The binder covers a mostly helical surface on a HEAT repeat domain-containing protein from Archangiaceae, where leucines and aromatic side chains form a hydrophobic strip bordered by charged residues. All structures here are predictions, and every gain or loss in binding is a computer model's assessment of them, not a measurement.

Target sequence: MASSPGAPEPRQAALYEFLFTNLASWHLALLRRVLANPREAPDIRGQAAEALGCHYARYRHRWQRRYRRLVETLEHGLEDPAPEVRFWSIYALTCMEEARVLPRLRLIAATDTASCPGMWTLRQEALWAIAQFEGRDIDDPRTL

Starting minibinder, 78 residues: LKNSKNLEPSTQFMFEMPDRLESEIMEAIKEGEEGYKRLGEAAKEMKKEVRESPDLSEEDKKEVISVIEKVEKILESN

The binder lays helix 1 along this strip, with further contacts from helices 2 and 3 and its terminal loops. Each candidate is made from, and compared with, the best design so far, called the parent sequence.

## Candidate 1: T11 and N78

If T11→A/N78→E were made, would binding suffer? No, it is predicted to hold steady. In binder helix 1, threonine 11 only grazes target E40 and I44, and alanine is similarly marginal beside target V34 and E40. The binder's last residue rests against target R11 either way, with no salt bridge from the new glutamate. Neither change is kept.

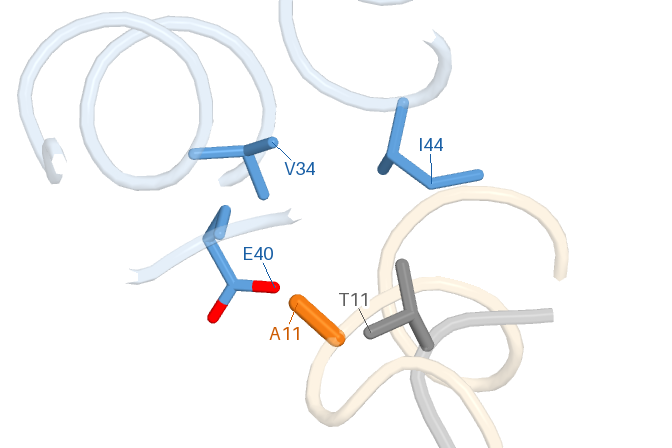
T11→A near target V34, E40 and I44, with the old side chain gray, the new one orange and target residues blue. Here and below, any dashes link polar atoms that lie close in one sampled model; some don't hold up in repeat predictions, and the text doesn't count them.

## Candidate 2: K61

Does the K61→R variant still hold onto the target as well as before? Yes, just as well in the model. This helix 3 position keeps its positive charge, and neither side chain makes lasting contact with the target. The parent sequence stays.

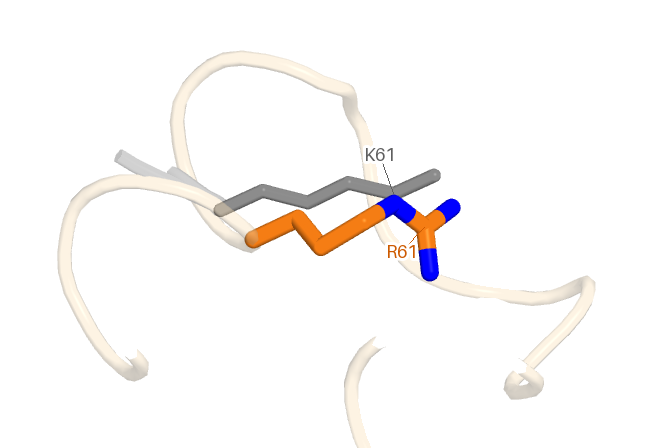
K61→R, with no target residue close enough to draw.

## Candidate 3: E22 and V64

Does E22→Q/V64→A improve binding, or is it a liability? It improves predicted binding. In helix 1, glutamine keeps glutamate's contact with target L19 and also reaches L23, perhaps because a neutral amide sits more easily beside leucines than a charge does. In helix 3, alanine still meets target W26, although binder E63 loses its hydrogen bond to that tryptophan and its salt bridge to target R33. Neither change can be credited alone, and both enter the parent sequence.

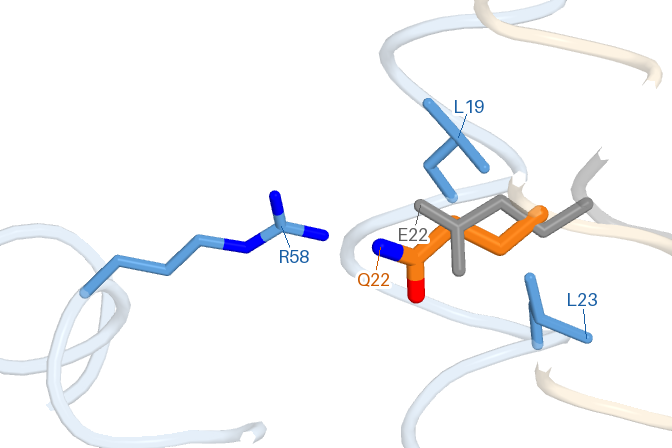
E22→Q with target L19, L23 and R58.

## Candidate 4: K2 and A64

Should I prioritize K2→S/A64→V when choosing which binders to make? No, computed binding falls. In the binder's N-terminal loop, K2 lies against target W88, Y91 and M119, whereas serine hydrogen-bonds to target Q47 instead. Position 64 touches target W26 either way. Losing lysine's long side chain, restoring valine's bulk, or both could be responsible. The changes are dropped.

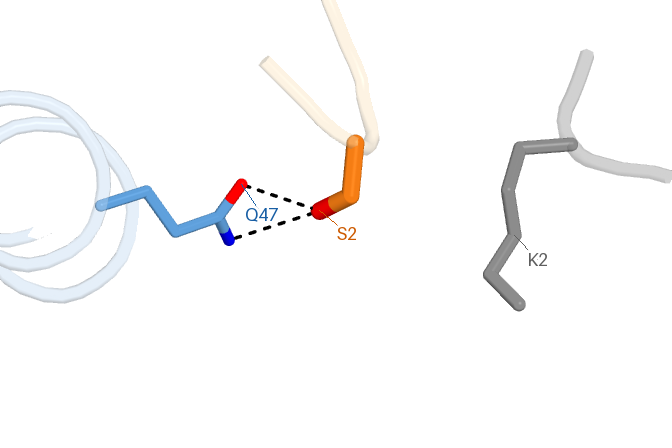
K2→S beside target Q47, with the old binder laid onto the new pose.

## Candidate 5: F15 and Q22

Would F15→L/Q22→R help or hurt the interaction? Neither, really, according to the prediction. Leucine in helix 1 retains phenylalanine's contacts with target L31 and V34 but no longer reaches Q47 and A48. Arginine stays against target L19 and L23 and adds hydrogen bonds to target H27 and Y56. A loss and a gain may cancel, or both may be minor. The parent sequence stands.

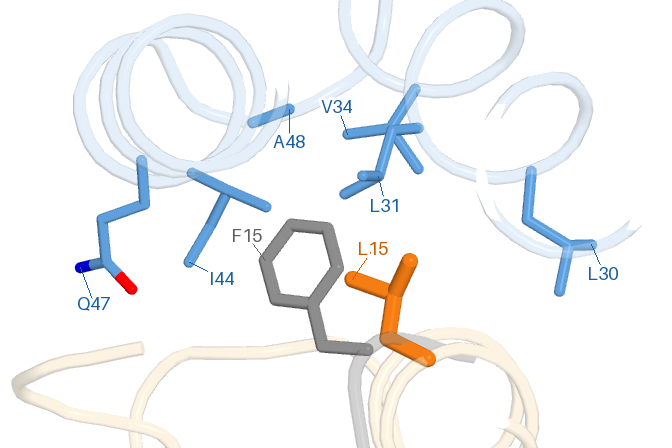
F15→L among target L30, L31, V34, I44, Q47 and A48.

## Candidate 6: I25

If I25→F were made, would binding suffer? Yes, predicted binding drops sharply. This helix 1 isoleucine nestles among target L15, F18 and L19. Phenylalanine meets target L15, Y16, L19 and F20, and the binder shifts: its Q22, M26 and I29 lose touch with target L23, Y16 and L15, respectively. The ring seems too large for the site, so I25 stays.

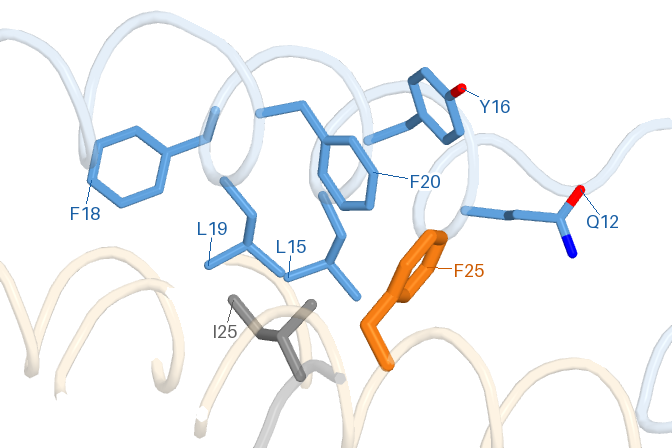
I25→F with target L15, Y16, F18, L19 and F20.

## Candidate 7: Y36

Does the Y36→E variant hold on as well as the parent sequence? Yes, it is expected to do about as well. The helix 2 tyrosine leans on target R11 and L15, while glutamate forms a salt bridge with that arginine. The charge pair may offset the lost packing, which includes binder L21, M26 and I29 against target F18, Y16 and Q12, respectively. The change is not adopted.

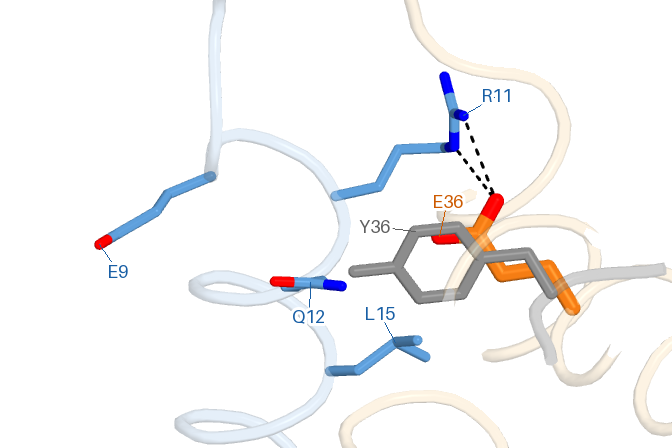
Y36→E near target E9, R11, Q12 and L15.

## Candidate 8: Y36 and V67

Is Y36→E/V67→S an improvement or a liability? It is a large liability for modelled binding. Binder E36 again pairs with target R11, though binder E33 loses its own bridge there. In helix 3, V67 spans target F18 and W26, but serine touches only the tryptophan. Since Y36→E alone is neutral, the evidence points to V67→S, at least in this combination: a small polar group probably covers the aromatic rings poorly. Both changes are discarded.

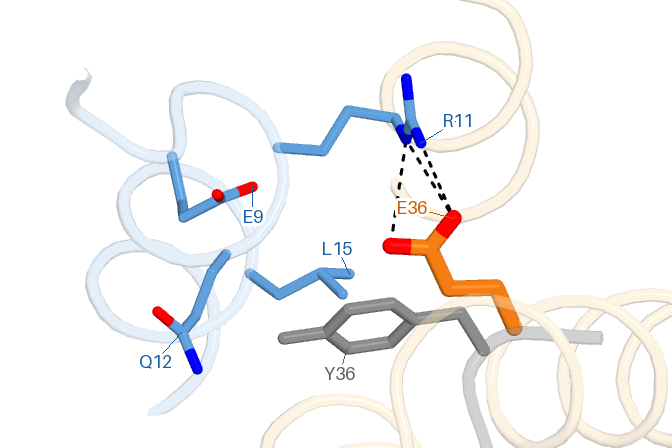
Y36→E in this double variant, with target E9, R11, Q12 and L15.

## Candidate 9: L21 and L39

Should I prioritize making L21→Y/L39→N? No, predicted binding falls steeply. In the parent sequence, L21 of helix 1 contacts target F18 and L23, and L39 of helix 2 contacts target L15. The variant cannot be placed reliably on the target, so its contacts are unknown. Added bulk or polarity at these hydrophobic sites is a plausible cause, and both leucines stay.

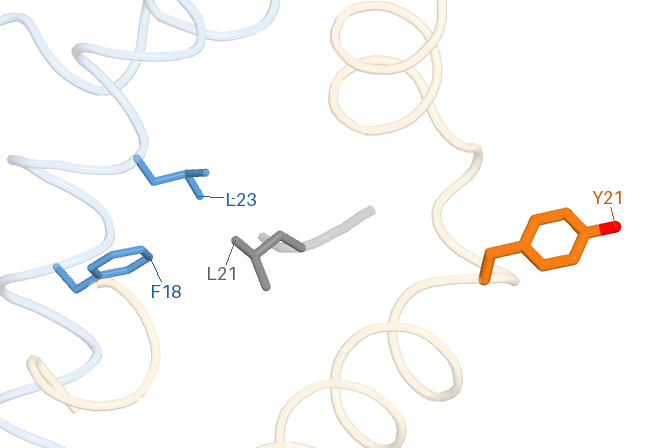
L21→Y near target F18 and L23, with the variant laid onto the earlier design's pose.

## Candidate 10: E8

Would E8→R help or hurt? Neither, as computed. The loop glutamate just brushes target I44, while arginine forms a salt bridge with target E40. Exposed charge pairs compete with water, which may explain why this one earns nothing. The parent sequence is unchanged.

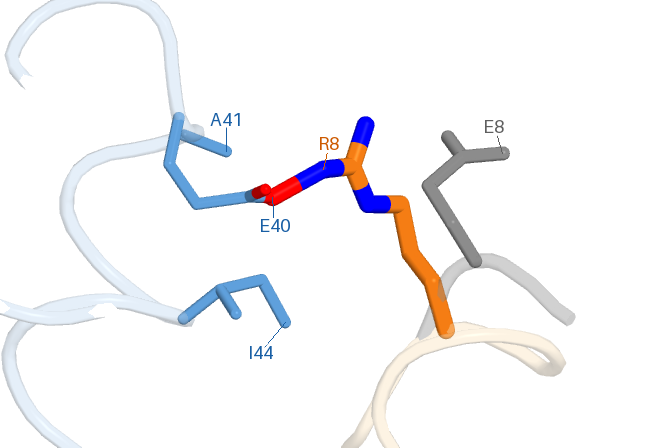
E8→R beside target E40, A41 and I44.

## Candidate 11: K5 and V71

If K5→H/V71→Y were made, would binding suffer? Yes, it is predicted to weaken. Loop position 5 has no stable target contact in either form. In helix 3, V71 meets target F18, and tyrosine also reaches target L15, but the binder moves. Despite some new contacts, binder L7, P18 and L21 part from target I44, W26 and F18, respectively. Tyrosine's bulk is the likelier cause, though it is not tested alone. Neither change is kept.

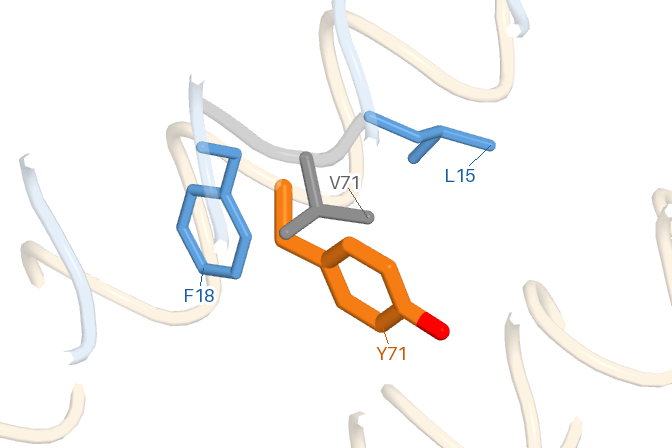
V71→Y with target L15 and F18.

## Candidate 12: I25 and E33

Does the I25→V/E33→Y variant still hold on as well? Yes, modelled binding is about the same. Valine preserves isoleucine's contacts with target L15, F18 and L19, suggesting that the site accepts a slightly smaller branched residue more readily than a ring. In helix 2, tyrosine gives up E33's salt bridge and only skims target R11, so that bridge appears dispensable here. The parent sequence stays.

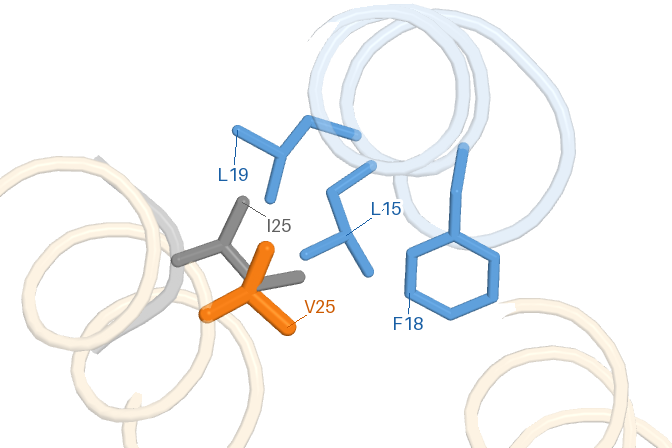
I25→V among target L15, F18 and L19.

## Candidate 13: K2 and A64 again

Does K2→E/A64→K improve binding, or is it a liability? It is a predicted liability. Binder position 2 again leaves target W88, Y91 and M119, making a backbone hydrogen bond to target Q47. Lysine at 64 still contacts target W26, while binder L21 and M26 lose target L23 and Y16, respectively. As in candidate 4, the cost of removing K2 cannot be separated from that of enlarging A64. Both changes are dropped.

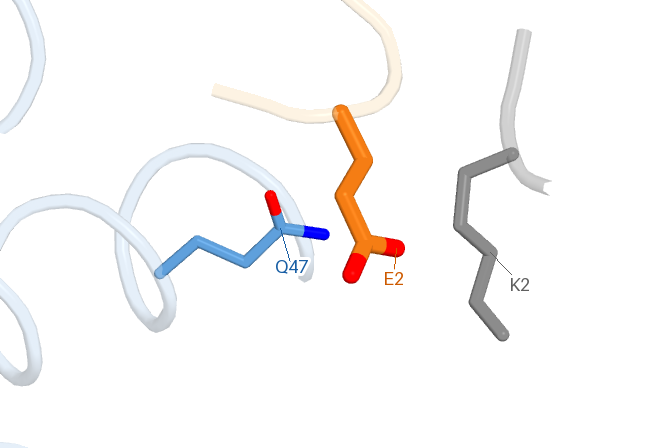
K2→E beside target Q47, with the old binder laid onto the new pose.

## Candidate 14: L21

Should I prioritize L21→W? No, binding is expected to be far weaker. Leucine in helix 1 touches both target F18 and L23. Tryptophan keeps only the latter, and binder Q22 loses its own contact with that target leucine. Both side chains are hydrophobic, so size and shape are the probable trouble. L21 is retained.

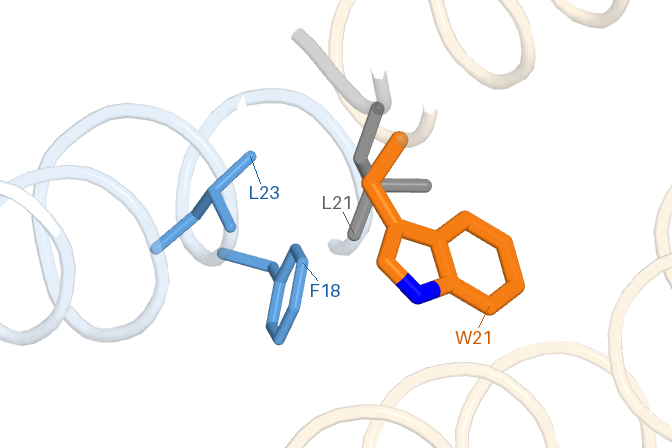
L21→W with target F18 and L23.

## Candidate 15: P18

Would P18→L help or hurt the interaction? It is predicted to help. Proline in helix 1 contacts target W26 and H27, and leucine keeps both while extending to target L23. Binder L1 and F15 gain target L31 and L30, respectively, while binder Q22 and M26 lose target L19 and Y16. Leucine likely covers the hydrophobic surface better and supplies the helical backbone hydrogen bond that proline cannot donate. It joins the parent sequence.

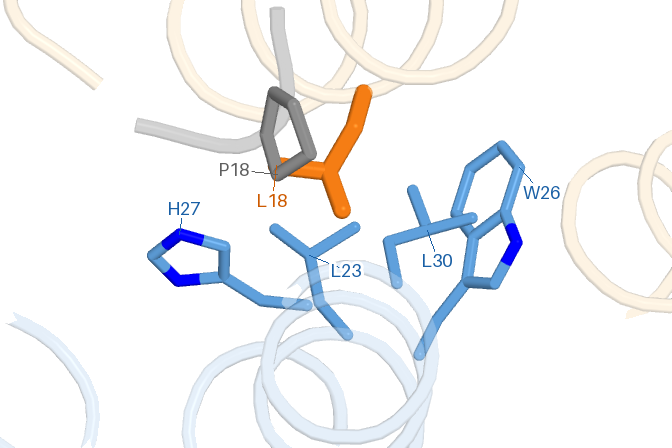
P18→L among target L23, W26, H27 and L30.

## Candidate 16: S4 and D19

If S4→I/D19→F were made, would binding suffer? No, computed binding actually improves. Loop position 4 has no persistent target contact before or after. In helix 1, aspartate has none either, and phenylalanine only grazes target H27. Elsewhere, binder L1 gains target I44, binder T11 hydrogen-bonds to target R33, and binder F15 loses target H27. These contacts do not clearly explain the gain. Both changes are carried forward.

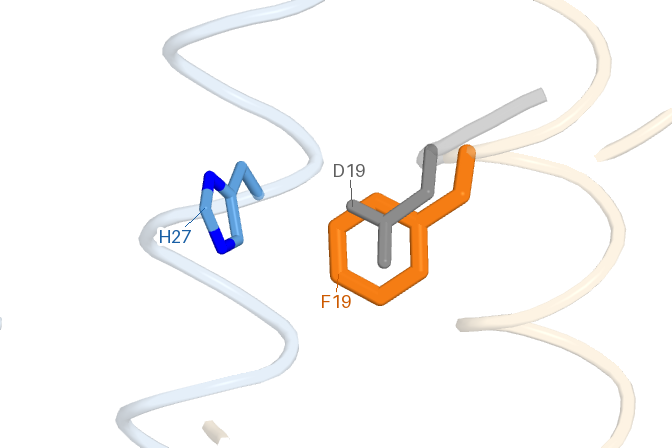
D19→F beside target H27.

## What the predictions favor

Candidate 16 is the best overall. It carries S4→I/P18→L/D19→F/E22→Q/V64→A, has a confidently modelled interface, and is predicted to bind far better than the start.

Final sequence: LKNIKNLEPSTQFMFEMLFRLQSEIMEAIKEGEEGYKRLGEAAKEMKKEVRESPDLSEEDKKEAISVIEKVEKILESN

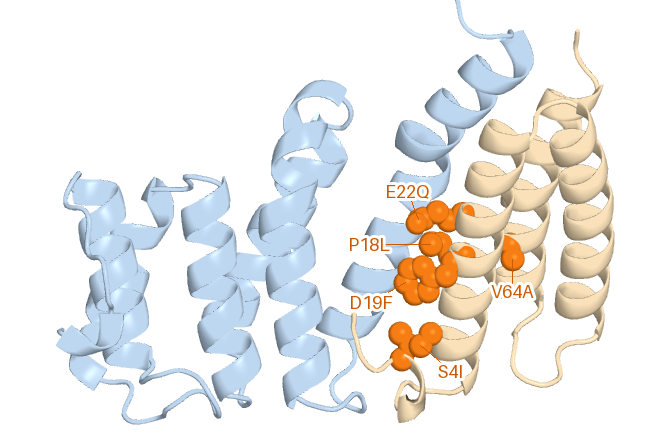
The final complex, with the target pale blue, the binder pale orange and side chains that differ from the start as orange spheres.

The predictions favor medium-sized aliphatic side chains along the strip formed by target L15, F18, L19, L23 and W26. On the binder, that means leucine at 18 and 21, isoleucine or valine at 25, and valine at 67 and probably 71. Binder M14 and F15 extend the cover toward target L30, while binder I29, L39 and I74 surround target L15. The binder pairs Q22 with A64 and I4 with F19 are favored, though their members' separate contributions are unknown.

The polar rim is more tolerant, and candidates that add a salt bridge to target R11 or E40 show no predicted gain. The changes to avoid are aromatic rings at binder 21, 25 and probably 71, a small polar residue at 67 and possibly 39, and replacing K2 while enlarging A64.